Redesigning a minibinder for a bacterial nucleotidyl transferase domain

The target was a bacterial polymerase nucleotidyl transferase domain-containing protein: MVDMAEIQALTDRIAVEFRPERIILFGSHAWGTATPDSDVDLLVVLPFEGKTWRMASEIRKRTRPGFPMDLLVRTPQQVRQQLCRVDPFLSEITREGRVLYEARDAAVGRQGGRRLPHGVP

The starting design was a 66-residue minibinder: GEDIFEVRLEVSSRRGRKRYPIRSVPESALPFFDFYVVLRFRDGRTFSMRFSDLDEAREAFEELRR

Co-folded model of the target and the binder:
Amino acid sequence: MVDMAEIQALTDRIAVEFRPERIILFGSHAWGTATPDSDVDLLVVLPFEGKTWRMASEIRKRTRPGFPMDLLVRTPQQVRQQLCRVDPFLSEITREGRVLYEARDAAVGRQGGRRLPHGVP
Amino acid sequence: GEDIFEVRLEVSSRRGRKRYPIRSVPESALPFFDFYVVLRFRDGRTFSMRFSDLDEAREAFEELRR
């Protein structure tokens, strides 16, 4: 099993390099059932374009995890859509997972900047 | 700058946690599986990416093999 300090260090590197909306630990390390053979399972939610596996590969290259892991990458829209369809896998991650990182100010600042003067279409 | 030793394509049933080589599963059963592209490094570490779509997993597998 991988030490939480190592997992948190990786999470911090991902947060600095990619500024995700959220990073969720799931699977055996989140549920306390990890064994020596268990991989670390992470979901990283961030906006991006293109194939999800290309973003996952870029995250690996730039943060270089030092332990066995599975990485799941989704956009916020993909997460919303899959939860609306009641995807059992993603539902379990978001309900039972352990949130290791969540951005607050970036999302709020983008939404709060809108101006609507009188008569604007 | 990457020391990738091997790239594998593996499958797991949606309820199971064990992974198998894709060739060990009949093609007709594959729609009930998830797919993993697994990078194995020289020091024995692995990095896996999970897919619900076989075509996407195959595309990633082929590209990541260099």
């Amino acid at each position: 099993m991988v030490d939480m300090a190592e997992i948190q260090a990786l999470t911090d590197r991902i947060a600095v390099e990619f500024r995700p909306e959220r990073i969720i630990l799931f699977g055996s390390h989140a549920w306390g059932t990890a064994t020596p053979d268990s991989d670390v399972d992470l979901l990283v939610v961030l906006p991006f374009e293109g194939k999800t596996w290309r973003m996952a590969s870029e995250i690996r290259k730039r943060t270089r995890p030092g332990f066995p892991m599975d990485l799941l990458v989704r956009t916020p829209q993909q997460v919303r859509q899959q939860l609306c369809r009641v995807d059992p896998f993603l539902s379990e991650i978001t309900r039972e997972g352990r949130v290791l990182y969540e951005a607050r100010d970036a999302a709020v600042g983008r939404q709060g900047g809108r101006r609507l003067p009188h008569g604007v279409p | 700058g990457e020391d990738i030793f091997e790239v594998r394509l593996e499958v797991s049933s949606r309820r199971g946690r064990k992974r198998y080589p894709i060739r060990s599963v009949p093609e007709s059963a594959l729609p009930f599986f998830d797919f993993y592209v697994v990078l194995r490094f020289r020091d024995g570490r692995t990095f896996s990416m999970r897919f619900s779509d076989l075509d996407e997993a195959r595309e990633a597998f082929e590209e990541l093999r260099r």

None of these binders was made or assayed, so every structure and binding effect is a prediction.

The site combined an exposed strand edge with a neighbouring helix. The binder's third strand paired backbone to backbone with target M69 and L71, on either side of the acidic D70. Side chains from the binder's sheet lay against target R60, and the binder's helix covered target W53. Each round made one change to the baseline, the best design up to that point.

Round 1. E2D, placed in the starting design, left predicted binding about where it was. In a binder loop, E2 had formed a salt bridge with target R60; the shorter aspartate lost it and only grazed target R64. The bridge seemed to be worth little, and the baseline kept E2.

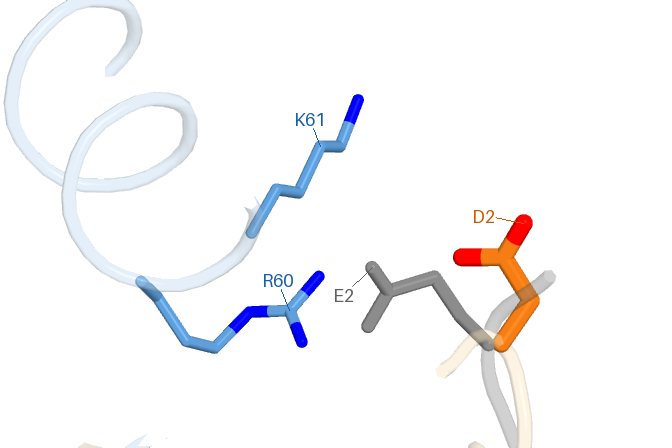
E2D beside target R60 and K61, with the old side chain in gray, the new in orange and target residues in blue. Throughout, dashed lines are the polar contacts of just the one model drawn; some don't hold up in repeat predictions, and the text doesn't count them.

Round 2. In the R50I variant, the modelled hold on the target was stronger, and it became the baseline. On the third strand, arginine had rested against target F89. Isoleucine kept that contact, added target D70, L71 and L72, and made a backbone hydrogen bond with L71. Elsewhere, binder Y36 met target D70 and binder R19 formed a salt bridge with target D39, while binder E63 lost its bridge to target R54. A branched, strand-favoring hydrophobic residue probably suited this largely nonpolar patch and helped extend the pairing.

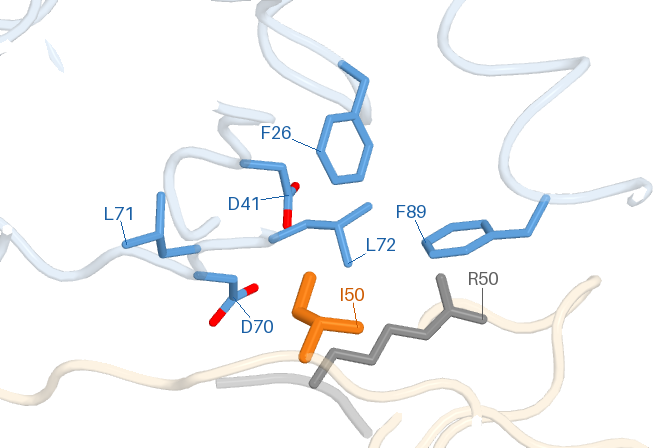
R50I among target F26, D41, D70, L71, L72 and F89.

Round 3. L39D in the binder was predicted to lower affinity sharply and was discarded. The leucine, on the second strand, had lain against target R60. The variant could not be placed reliably on the target, so its contacts were unknown. Aspartate might look a natural partner for arginine, but a charge here plausibly disrupted nonpolar packing or the binder's own sheet.

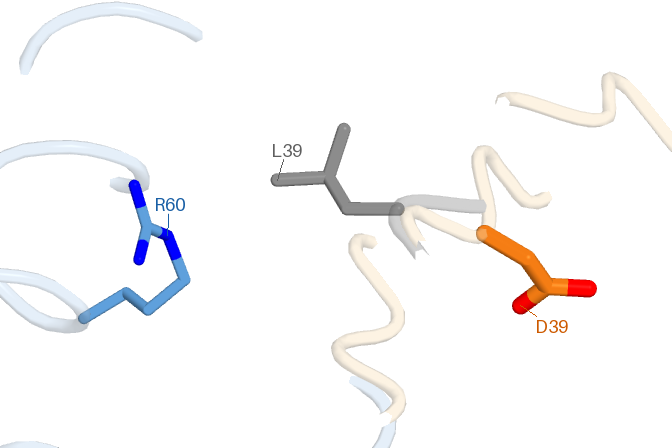
L39D near target R60, with the variant superimposed on the earlier design's pose.

Round 4. With L64V in place, computed binding stayed level, and the baseline kept leucine. Both side chains reached target W53 from the binder's helix, so the smaller one apparently sufficed, although binder M49 lost touch with target S57.

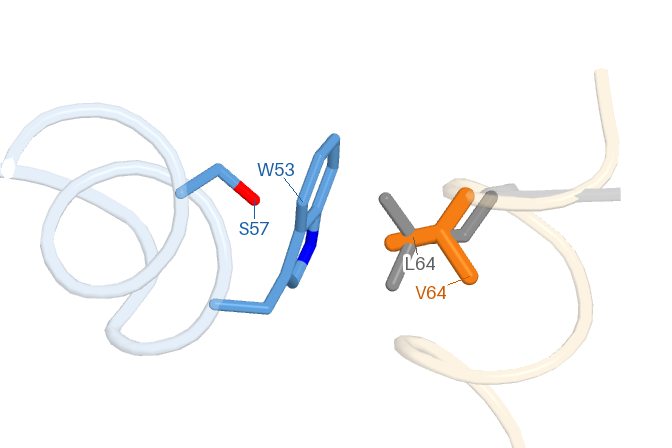
L64V beside target W53 and S57.

Round 5. In the model, S48D left the binder far worse at binding, and it was dropped. Serine, in the third strand, had hydrogen-bonded to target D70. Aspartate preserved the backbone bonds to target M69 and L71 but lost that hydrogen bond and brought a negative charge close to target D39 and D70. Repulsion was the likely cause.

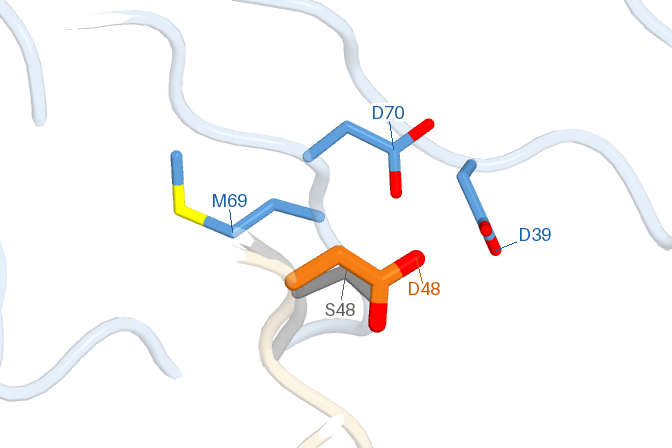
S48D with target D39, M69 and D70.

Round 6. Y36H, placed in the baseline, shifted predicted binding unfavorably and was not kept. Tyrosine on the second strand had leaned on target D70, which histidine scarcely reached. Binder S48 also stopped packing against that aspartate, though it gained a hydrogen bond to the backbone of target M69. The larger ring may have supported packing in this corner.

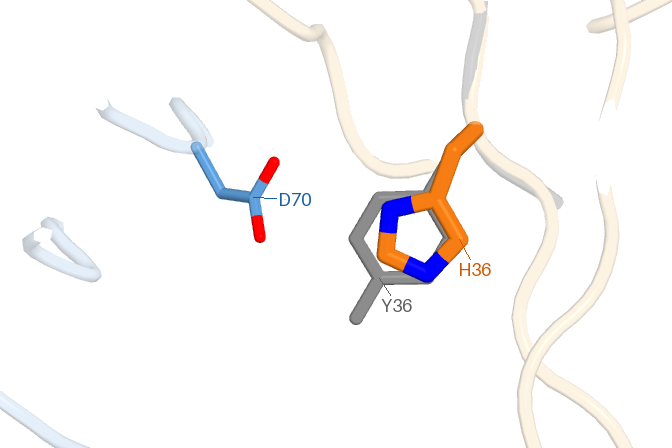
Y36H next to target D70.

Round 7. The F51L variant had a stronger predicted hold and became the baseline, carrying R50I with it. At the end of the third strand, phenylalanine had contacted target W53, whereas leucine touched both T52 and W53. Binder E56 also gained contact with target T52 and a hydrogen bond to the backbone of target W53. The smaller side chain perhaps let the binder's helix settle closer, outweighing the lost contacts of binder R19 with target D39 and binder Y36 with target D70.

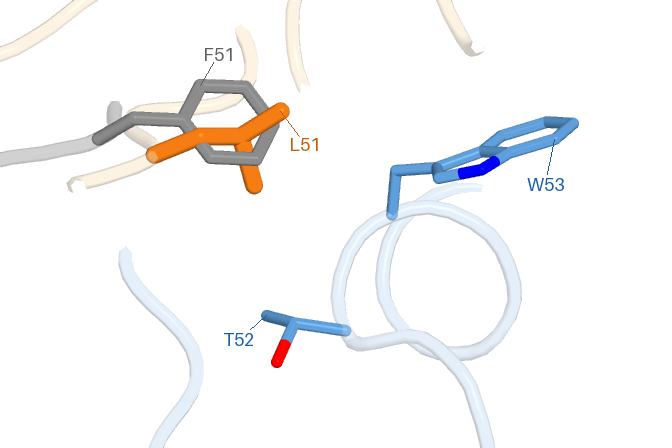
F51L beside target T52 and W53.

Round 8. I22L was predicted to leave affinity intact and was not carried forward. Neither isomer made a lasting target contact from this loop. A hydrogen bond appeared between binder E59 and target W53, without evident benefit.

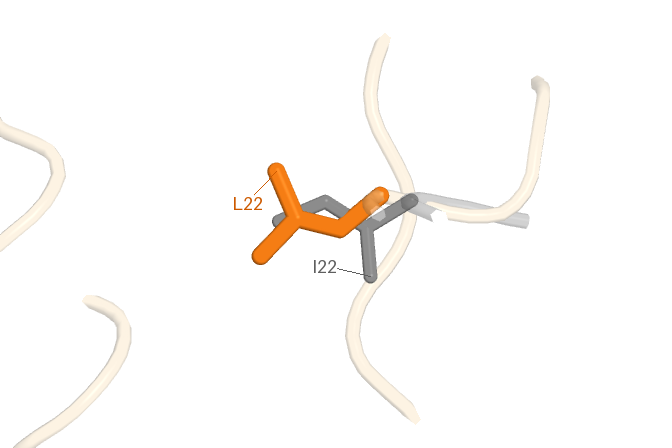
I22L, with no target residue near enough to draw.

Round 9. With F41L in place, modelled binding held steady, so phenylalanine stayed. Its ring, on the second strand, had packed against target R60, which leucine only brushed. That contact seemed dispensable, although the bond from binder E59 to target W53 appeared again and might have compensated.

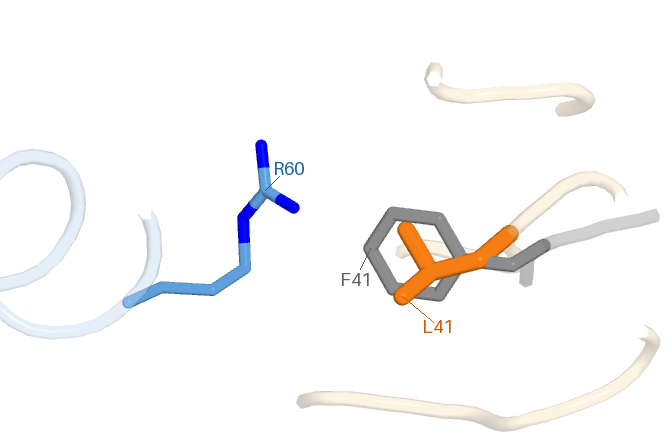
F41L next to target R60.

Round 10. In the model, E2S left the binder no better or worse at binding, and the baseline stood. Serine gave up the salt bridge to target R60 and found no stable partner, again suggesting that this loop charge contributed little.

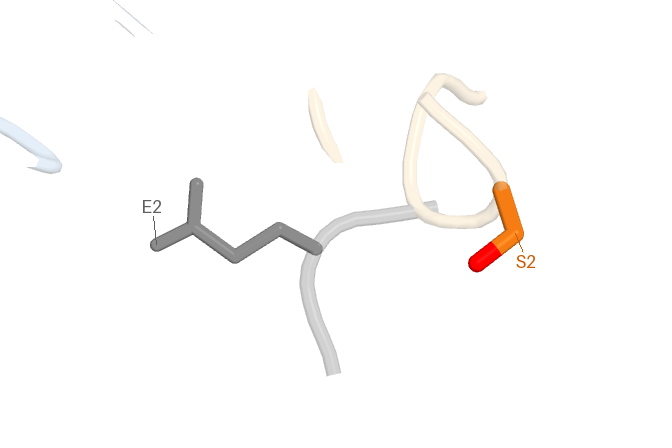
E2S, with the old binder superimposed on the new pose and no target residue near enough to draw.

Round 11. A60Y, added to the baseline, left predicted binding where it was and was not adopted. Alanine in the binder's helix had touched target W53; tyrosine also reached target S57 and hydrogen-bonded to target R60. However, binder F47 lost contact with target P65, and binder L64 with target W53, so gains and losses may have cancelled.

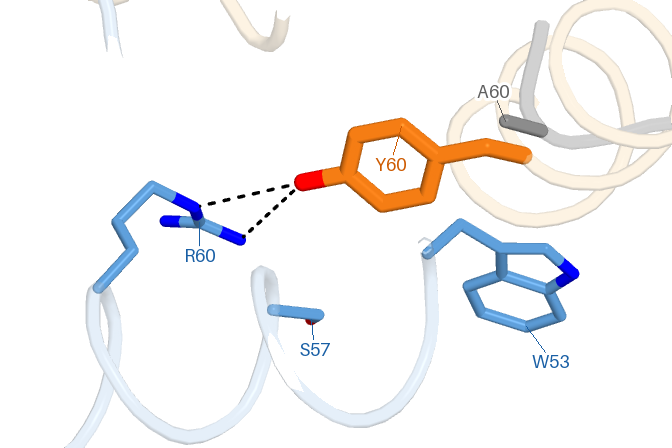
A60Y among target W53, S57 and R60.

Round 12. In the E2Q variant, the computed hold was essentially unchanged, and glutamate stayed. Glutamine has similar length without the charge, and it made no persistent contact to replace the bridge to target R60, much like serine.

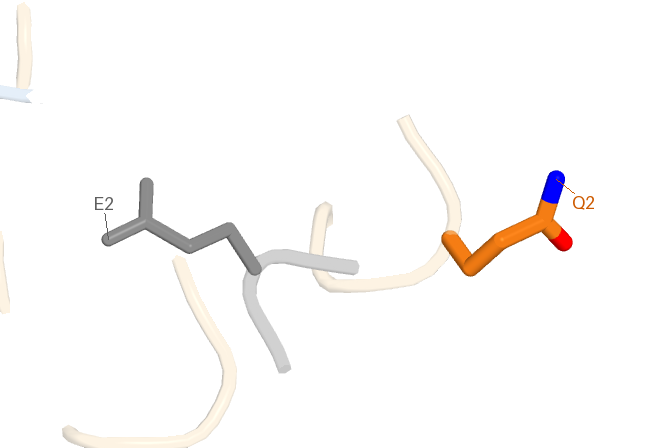
E2Q, with the old binder overlaid on the new pose and no target residue within drawing range.

Round 13. R15G was expected to leave affinity intact, and the baseline did not change. This loop arginine had only skimmed target P88, and glycine made no regular contact, so there was probably little to lose.

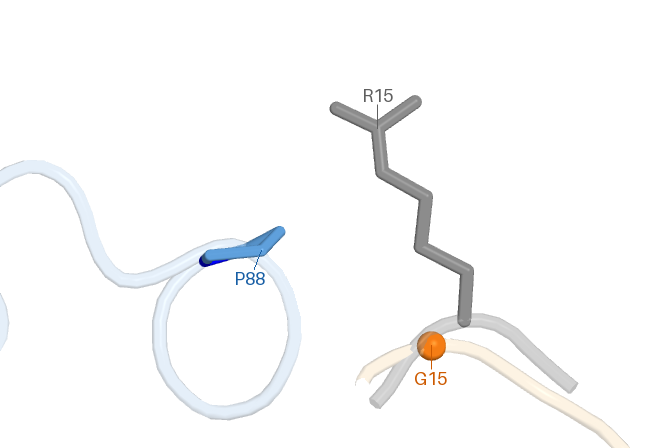
R15G near target P88.

Round 14. With L64Y in place, predicted binding stayed level, and leucine was retained. Tyrosine still lay against target W53 and added a hydrogen bond to target S57, while binder M49 lost its contact with that serine. Taken with valine, this suggested that the position tolerated a range of sizes.

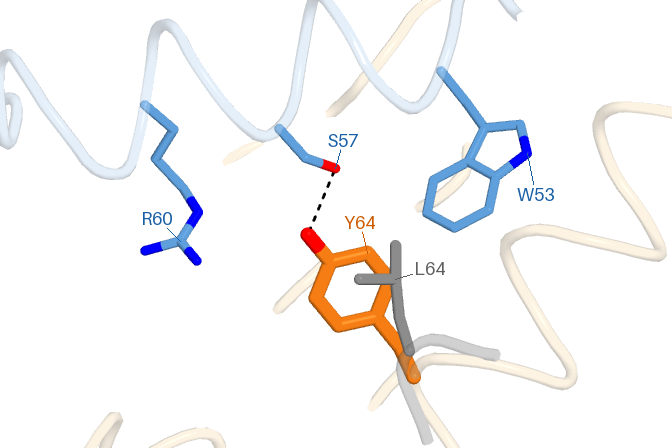
L64Y with target W53, S57 and R60.

Round 15. In the model, S13D appeared neither to help nor to harm binding, and it was set aside. Neither residue engaged the target consistently from this loop, which probably explained why the added charge was tolerated.

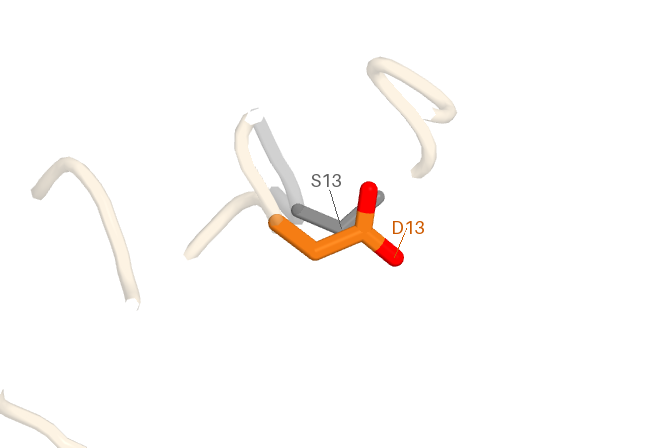
S13D, with no target residue close enough to show.

Round 16. E2D, now placed in the baseline carrying R50I and F51L, again left predicted binding where it was and was not kept. This time aspartate preserved the salt bridge with target R60 and also touched target K61. Keeping the bridge seemed to matter as little as losing it.

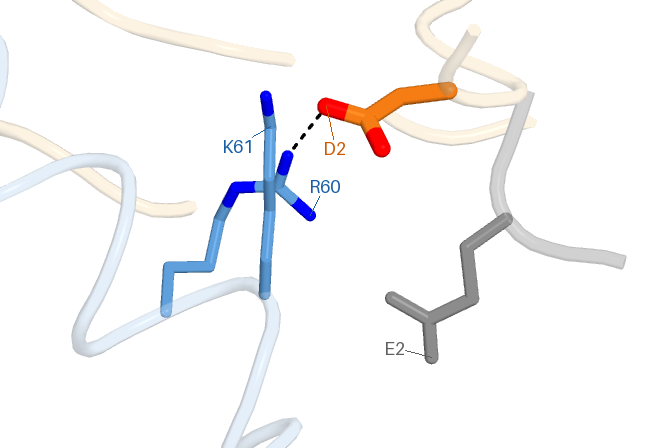
E2D beside target R60 and K61, with the old binder superimposed on the new pose.

The best design came from round 7, combined R50I with F51L, and was predicted to bind far better than the start, through a confidently modelled interface: GEDIFEVRLEVSSRRGRKRYPIRSVPESALPFFDFYVVLRFRDGRTFSMILSDLDEAREAFEELRR

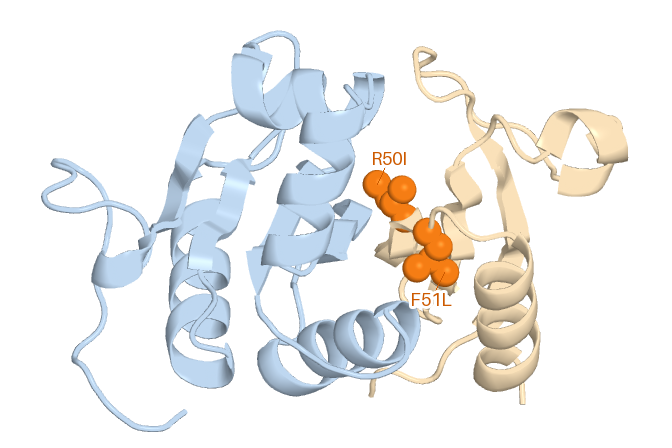
The final complex, with the target in pale blue, the binder in pale orange and side chains that differ from the start as orange spheres.

Overall, the predictions favored a binder that paired with the target's strand edge, using the backbone of T46, S48 and I50 to meet target M69 and L71. Along that binder strand, F47 and M49 supplied hydrophobic packing, though neither was varied. The preferred side chains were a small, neutral hydrogen-bonding residue at binder position 48, a branched hydrophobic one at 50 facing target L72 and F89, and leucine over phenylalanine at 51 beside target T52 and W53. On the binder's second strand, the predictions favored keeping the nonpolar L39 against target R60, and tyrosine over histidine at 36, although that tyrosine's target contact did not persist in the final design.

The clearest thing to avoid was aspartate at binder position 48, next to the target's acidic D39 and D70, or in place of binder L39. The loop changes tried, and the extra hydrogen bonds from tyrosines at binder positions 60 and 64, brought no predicted gain.